# Fitting a helical minibinder to a DRBM domain-containing protein

The starting design was a 65-residue minibinder that laid two of its three helices across a DRBM domain-containing protein from Sistotremastrum. Nothing was measured: every structure and every effect on binding was computed.

Target sequence: MPGQTEWQRFQALIRAHQFQTDDYLNKLNELAQQNHINLTWNDTSDGPSHDKLWQSYPTVGGEALGKFLQAAANRQAARGLSAREVYSQIRGL

Starting design: SEEEEEVISFLEIAKGFDRDEKIAAIRAMIRYLERRARRSKDPKRRRDLRMGIEMLEELLRMLEQ

The binder's first helix set Glu6, Phe10 and Ile13 against the target's strands, around Thr44, Asp46, Leu53 and Gln55. Binder Phe17, in the loop that followed, joined Glu21, Ala24 and Ala25 of the second helix at a target loop carrying Gly66, Lys67 and Leu69. Farther along, binder Met29 and Tyr32 covered target Leu53 and Ala71, while binder Arg36 and Arg45 formed salt bridges with target Asp51.

Each variant was made from, and compared with, the best design so far, called the parent. All substitutions were in the binder.

## The first helix and the target's strands

The pair p.Glu6His + p.Phe10Ser was predicted to be highly detrimental to binding relative to the parent. His6 hydrogen-bonded to the backbone of target Asp46 and touched Gly47, but gave up the glutamate's contact with Leu53. Phe10 had rested against target Gln55 and Leu69, whereas serine offered only a backbone hydrogen bond to Gln55. The new polar contacts probably did not repay the lost nonpolar packing, though neither substitution was tested alone.

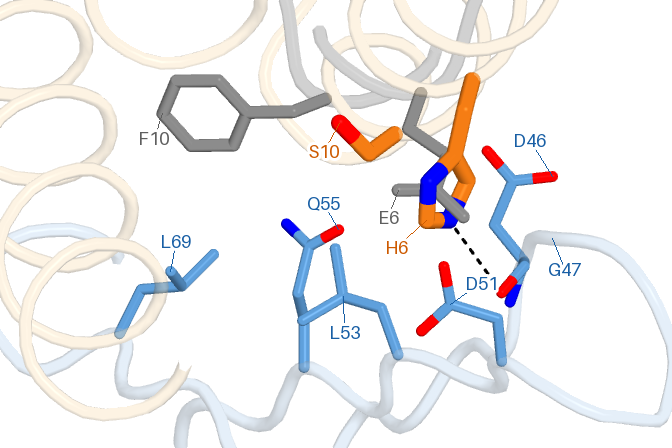
Close-up of p.Glu6His + p.Phe10Ser, with old side chains in gray, new ones in orange, and target residues including Asp46, Leu53, Gln55 and Leu69 in blue. Only one of the repeated predictions is pictured each time, with dashes for its possible hydrogen bonds; the text goes by what most predictions agree on, which may be fewer bonds.

## The two helices and the loop between them

With p.Ile26Thr in place, the target was predicted to be engaged better than by the parent. Neither residue at this second-helix position made a lasting contact with the target, and the only interface change was the loss of binder Arg35's hydrogen bond to the backbone of target Ala71. The contacts did not explain the gain. This variant became the parent.

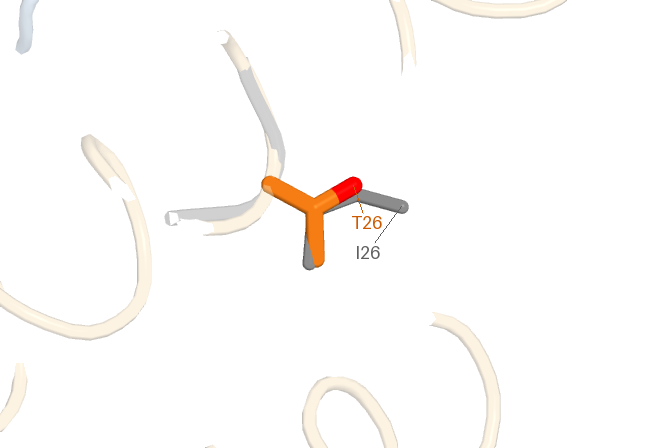
The p.Ile26Thr site, with no target residue near enough to be drawn.

The change p.Ile13Val + p.Phe17Tyr left the binder's modelled hold far looser. Ile13 had touched target Thr44, and Phe17 had nestled among target Tyr57, Gly66 and Leu69. One substitution shortened a side chain and the other added a hydroxyl to a ring. The variant could not be placed reliably on the target, so its new contacts were unknown.

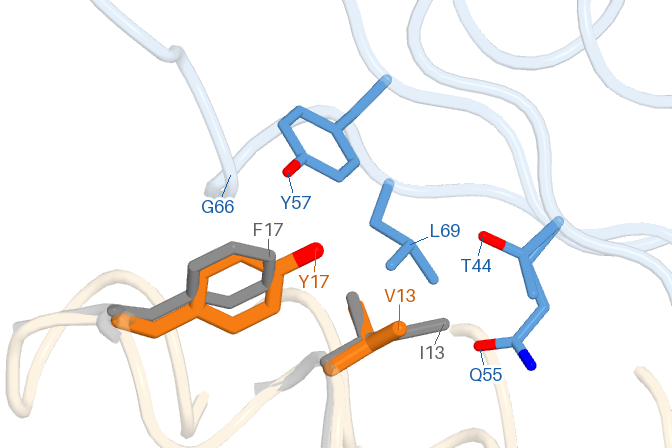
The p.Ile13Val + p.Phe17Tyr variant laid onto the parent's pose, beside target Thr44, Gln55, Tyr57, Gly66 and Leu69.

When it came to p.Glu12Arg, predicted binding stayed about where it was. This reversed a charge on the first helix, but neither side chain consistently reached the target, which may be why it mattered so little. The parent kept Glu12.

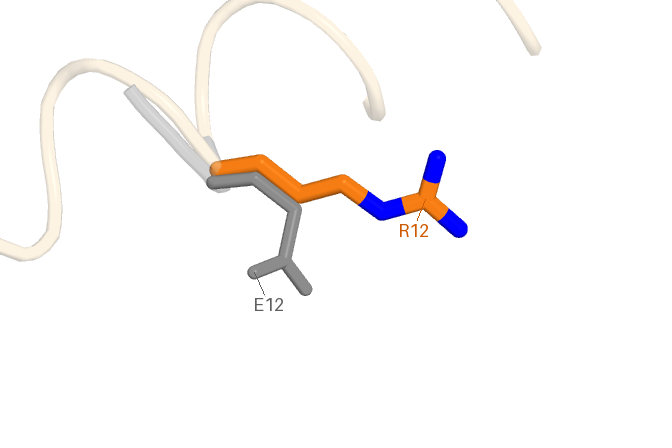
The p.Glu12Arg site, with no target residue within drawing range.

Introducing p.Phe17Tyr by itself gave much looser predicted binding. Again, no dependable arrangement replaced the one in which phenylalanine met target Tyr57, Gly66 and Leu69. A single hydroxyl was therefore enough to do the damage, perhaps because this niche lacked the room or a hydrogen-bond partner for it. It could also account for the earlier paired result, leaving the effect of Val13 unresolved.

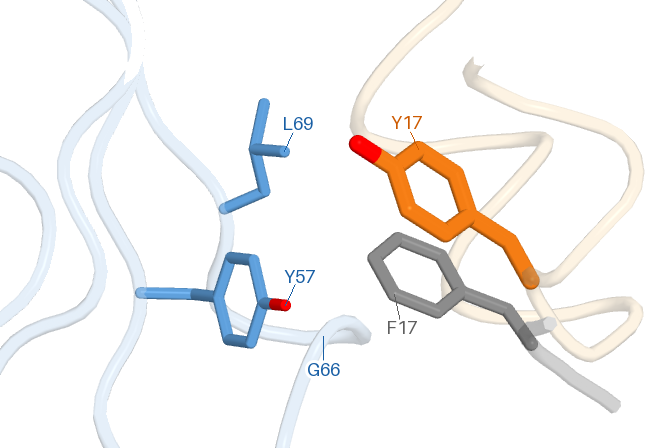
Close-up of p.Phe17Tyr with target Tyr57, Gly66 and Leu69.

## The face of the second helix

Relative to the parent, p.Ala28Val + p.Tyr32Met was likely to be very harmful to binding. Val28 still touched target Gln70, and Met32 kept the tyrosine's contacts with target Leu53 and Ala71 but not Ala72. Elsewhere, binder Phe10 came away from target Gln55 and Leu69, and binder Ala24 from target Lys67. Extra bulk at 28, the missing ring at 32, or both may have shifted how the helices sat.

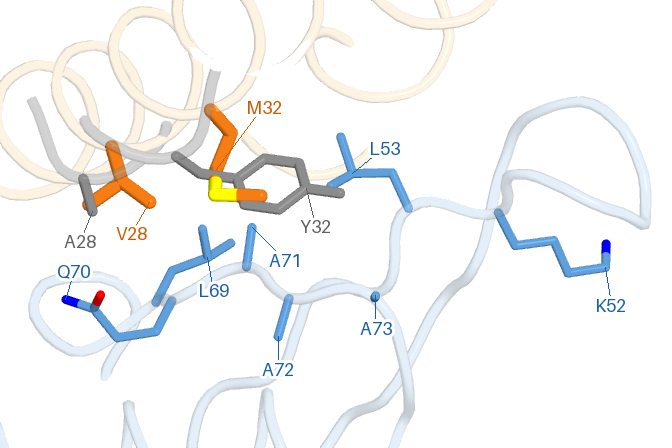
Close-up of p.Ala28Val + p.Tyr32Met among target residues including Leu53, Gln70, Ala71 and Ala72.

With p.Glu21Leu in place, the modelled target was engaged far worse than by the parent. Glu21 had lain against target Gly66 and Lys67 and hydrogen-bonded to the Gly66 backbone. The leucine variant had no trustworthy placement. A branched, greasy side chain plausibly suited this patch of polar backbone poorly.

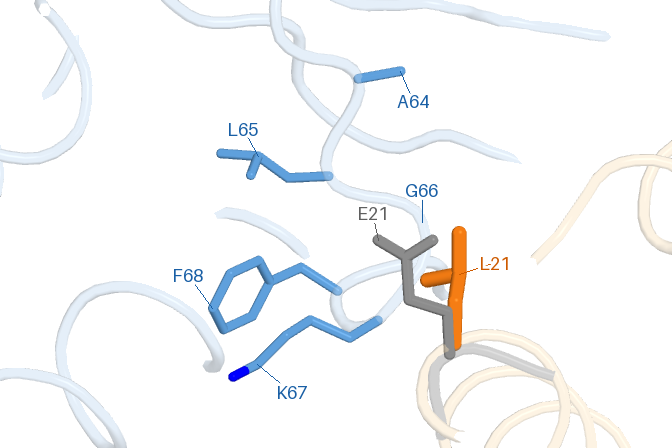
The p.Glu21Leu variant laid onto the parent's pose, beside target Ala64 through Phe68.

Another change at that position, p.Glu21Tyr, made the computed hold far looser as well. No convincing bound arrangement emerged to compare with the glutamate's contacts at target Gly66 and Lys67. Tyrosine can form hydrogen bonds, so its result alongside leucine's suggested that bulk was a problem next to this loop.

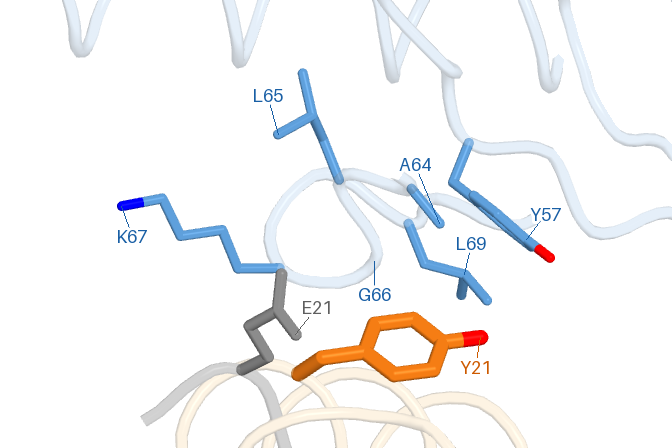
Close-up of p.Glu21Tyr with target residues including Tyr57, Gly66, Lys67 and Leu69.

## The target's Asp51 and Gly66 loops

As for p.Glu6Gln + p.Met29Thr + p.Arg45Ala, predicted binding remained about level. Gln6 kept the contacts with target Asp46 and Leu53 and added hydrogen bonds to the backbones of Asp46 and Asp51. Thr29 traded methionine's packing against target Leu53, Gln55 and Ala71 for a hydrogen bond to Gln55. On the third helix, Ala45 gave up the salt bridge to target Asp51.

Binder Tyr32 also gained contacts with target Lys52 and Ala73, while binder Phe10 lost those with target Gln55 and Leu69. Gains and losses may have cancelled, and the parent was retained.

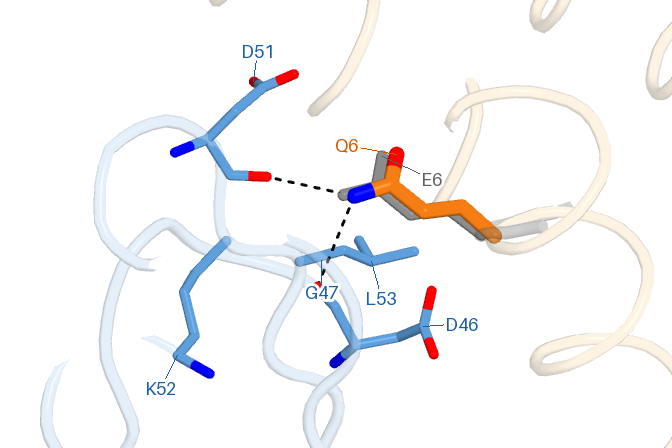
Close-up of p.Glu6Gln with target Asp46, Gly47, Asp51, Lys52 and Leu53.

Introducing p.Glu12Arg + p.Glu21Asp gave tighter predicted binding. Arg12 still had no regular target partner. Asp21, one carbon shorter than glutamate, preserved both the hydrogen bond to the backbone of target Gly66 and the packing against Gly66 and Lys67. Target Gln55 gained a hydrogen bond from binder Ser9 and lost touch with binder Phe10, and binder Arg36 lost a hydrogen bond to the backbone of target Asp51.

Because p.Glu12Arg alone had been neutral, the compact aspartate was the likelier contributor, although the two could have cooperated. Both were carried forward.

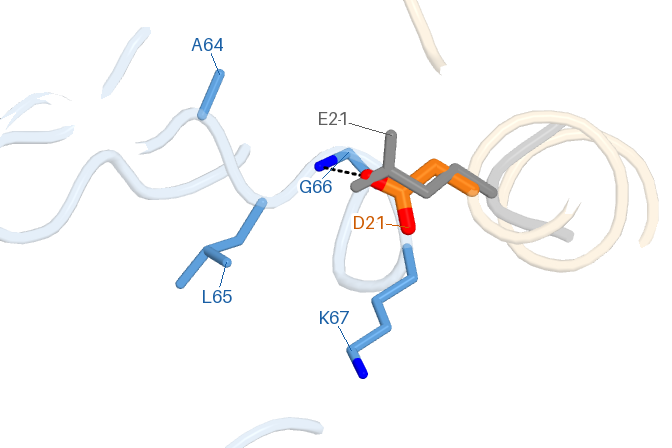
Close-up of p.Glu21Asp with target Ala64, Leu65, Gly66 and Lys67.

The combination p.Glu6Lys + p.Ala24Gly + p.Ala28Gly was predicted to benefit binding relative to that parent. Lys6 kept the contact with target Leu53 and reached target Asp51 through a salt bridge and a hydrogen bond to its backbone. Gly24 only grazed target Lys67, where alanine had packed, and position 28 remained in marginal contact with target Leu69 and Gln70.

Binder Asp21 added a hydrogen bond to the backbone of target Lys67, and binder Arg31 paired with target Glu85, though binder Glu3 came near the like charge of target Asp51. Lysine plausibly complemented the acidic loop, and the glycines may have let the second helix settle closer, but their contributions were not separated. All three entered the parent.

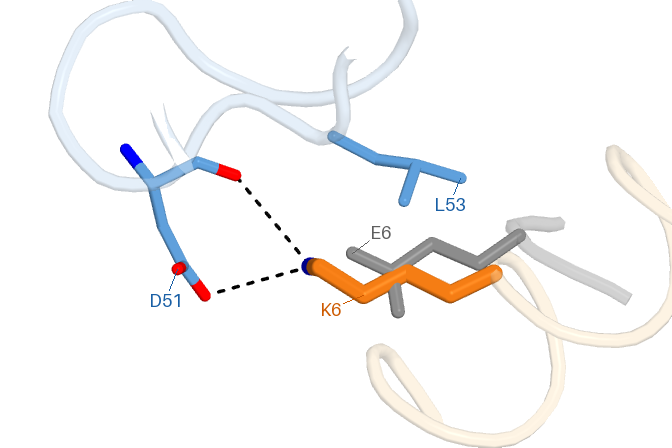
Close-up of p.Glu6Lys with target Asp51 and Leu53.

With p.Asp20Glu in place, the target was expected to be engaged about as well as by the parent. Asp20, early in the second helix, had merely brushed target Lys67. The longer glutamate lay against it and formed a salt bridge. Such pairs compete with water and restrict flexible side chains, which may be why this one brought no clear gain. Asp20 stayed.

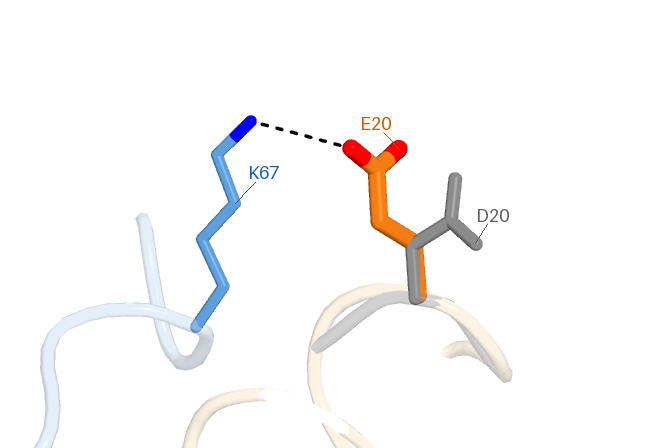
Close-up of p.Asp20Glu with target Lys67.

## Around target Ala71 and the neighbouring helix

The change p.Glu2Asn + p.Tyr32Arg made the predicted hold much looser. Asn2 removed a negative charge from beside target Asp51. Arg32 left the tyrosine's seat on target Leu53, Ala71 and Ala72 and touched Leu81 instead. The first helix's contacts also rearranged: among other shifts, binder Lys6 lost its salt bridge to target Asp51, and binder Arg12 gained one to target Asp46. Putting a charge in place of a ring on a nonpolar patch seemed the likelier cause, though it was not isolated.

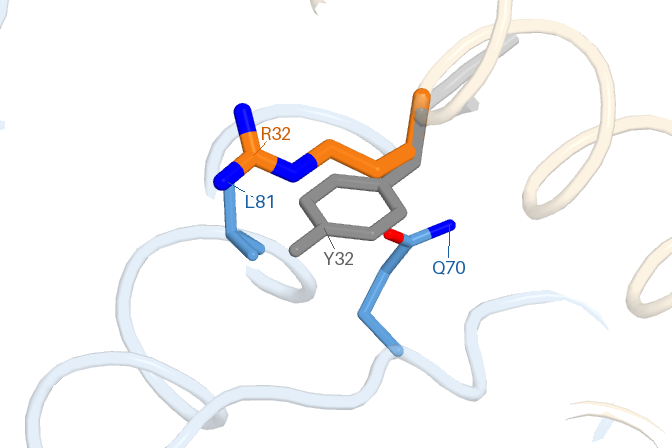
The p.Tyr32Arg site with target Gln70 and Leu81, showing the parent laid onto the variant's pose.

When it came to p.Arg31Ala + p.Asp42Thr, computed binding hardly moved. Ala31 gave up the salt bridge to Glu85 in the target's helix, while binder loop position 42 had no lasting target contact before or after. That bridge appeared dispensable, unless the threonine somehow compensated. Neither substitution was kept.

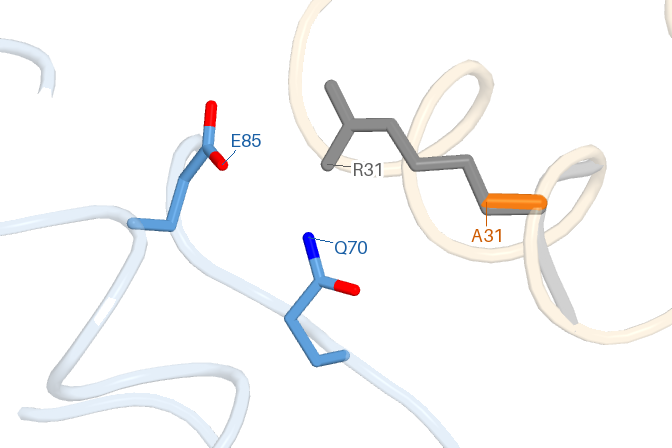
Close-up of p.Arg31Ala with target Gln70 and Glu85.

Introducing p.Ser9Thr + p.Tyr32Phe + p.Arg35Ala gave looser predicted binding. Thr9 retained serine's hydrogen bond to target Asp46 but not the one to Gln55, which also lost touch with binder Ile13. Phe32 covered the same target residues as tyrosine. Ala35 removed the hydrogen bond to the backbone of target Ala71, which Arg35 had regained in this parent.

New contacts, including a salt bridge from binder Arg45 to target Asp51, did not make up the difference. The lost hydrogen bonds offered one explanation, but a role for the tyrosine hydroxyl could not be excluded.

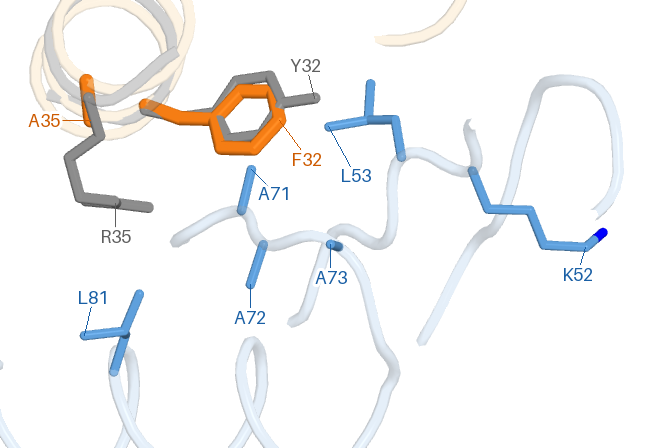
Close-up of p.Tyr32Phe + p.Arg35Ala with target residues including Leu53, Ala71, Ala72 and Leu81.

## Along target Gly66 to Gln70

Relative to the parent, p.Asp21Gly was likely neutral for binding. Aspartate had packed against target Gly66 and Lys67 and hydrogen-bonded to their backbones, whereas glycine only skimmed them. Those bonds were apparently not essential in this parent. Together with the leucine and tyrosine results, this suggested that avoiding bulk at position 21 mattered more than carrying a charge. The parent kept Asp21.

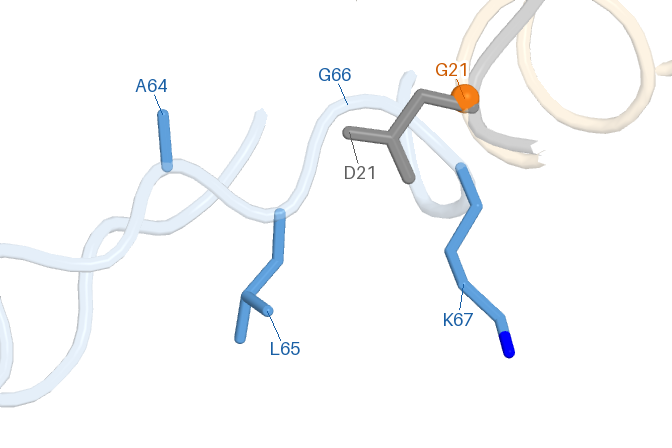
Close-up of p.Asp21Gly with target Ala64, Leu65, Gly66 and Lys67.

With p.Glu2Lys + p.Ala25His + p.Gly28Val in place, the target was predicted to be engaged far worse than by the parent. Glu2 had been near target Asp51, Ala25 had rested on target Leu69, and Gly28 had lightly touched Leu69 and Gln70. The variant's position on the target was too uncertain to read new contacts. Larger side chains at 25 and 28 may have crowded the interface, consistent with the earlier Val28 variant, but no single substitution could be blamed.

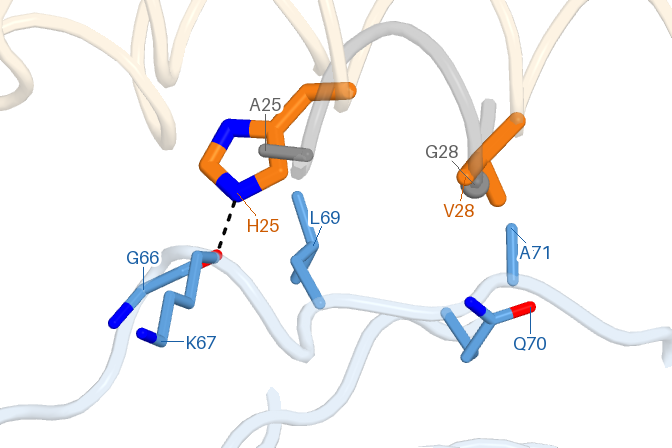
Close-up of p.Ala25His + p.Gly28Val with target Gly66, Lys67, Leu69, Gln70 and Ala71.

## The whole interface

The best design carried p.Glu6Lys + p.Glu12Arg + p.Glu21Asp + p.Ala24Gly + p.Ile26Thr + p.Ala28Gly. It was predicted to bind far better than the starting design, and its interface was modelled with confidence.

Final design: SEEEEKVISFLRIAKGFDRDDKIGATRGMIRYLERRARRSKDPKRRRDLRMGIEMLEELLRMLEQ

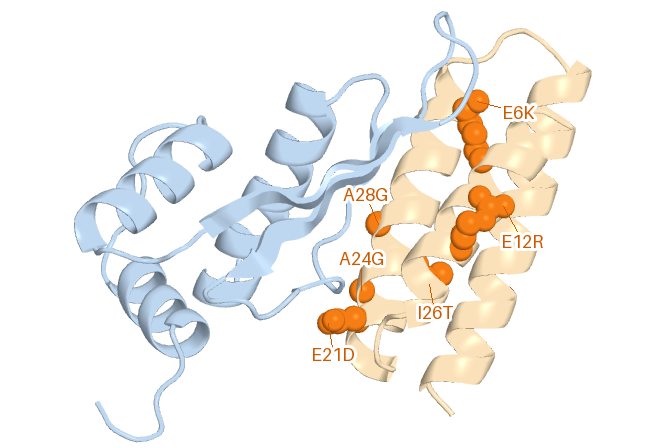
The final complex, with the target in pale blue, the binder in pale orange, and side chains that differ from the start as orange spheres.

The predictions favored a binder with aromatic side chains at two sites: Phe17 among target Tyr57, Gly66 and Leu69, and Tyr32 over target Leu53, Ala71 and Ala72. Position 17 did not tolerate even an added hydroxyl. Every variant replacing Tyr32 fared worse, least so when a ring remained, although all carried other substitutions. Binder Phe10, Ile13 and Met29 supplied further nonpolar packing.

Along target Gly66 to Gln70, the predictions favored small binder residues: aspartate or glycine at 21, alanine at 25, and glycine at 24 and 28, the latter pair tested only together with Lys6. The favored polar pattern put binder Lys6 and Arg36 beside target Asp51, binder Ser9 between target Asp46 and Gln55, and binder Arg35 at the backbone of target Ala71. Binder Thr26 helped for reasons the contacts did not reveal, while adding or removing a salt bridge at target Lys67 or Glu85 made little predicted difference.

Above all, the predictions argued against tyrosine at binder position 17 and leucine or tyrosine at 21. Less directly, they disfavored enlarging 25 or 28 and stripping the rings from 10 or 32.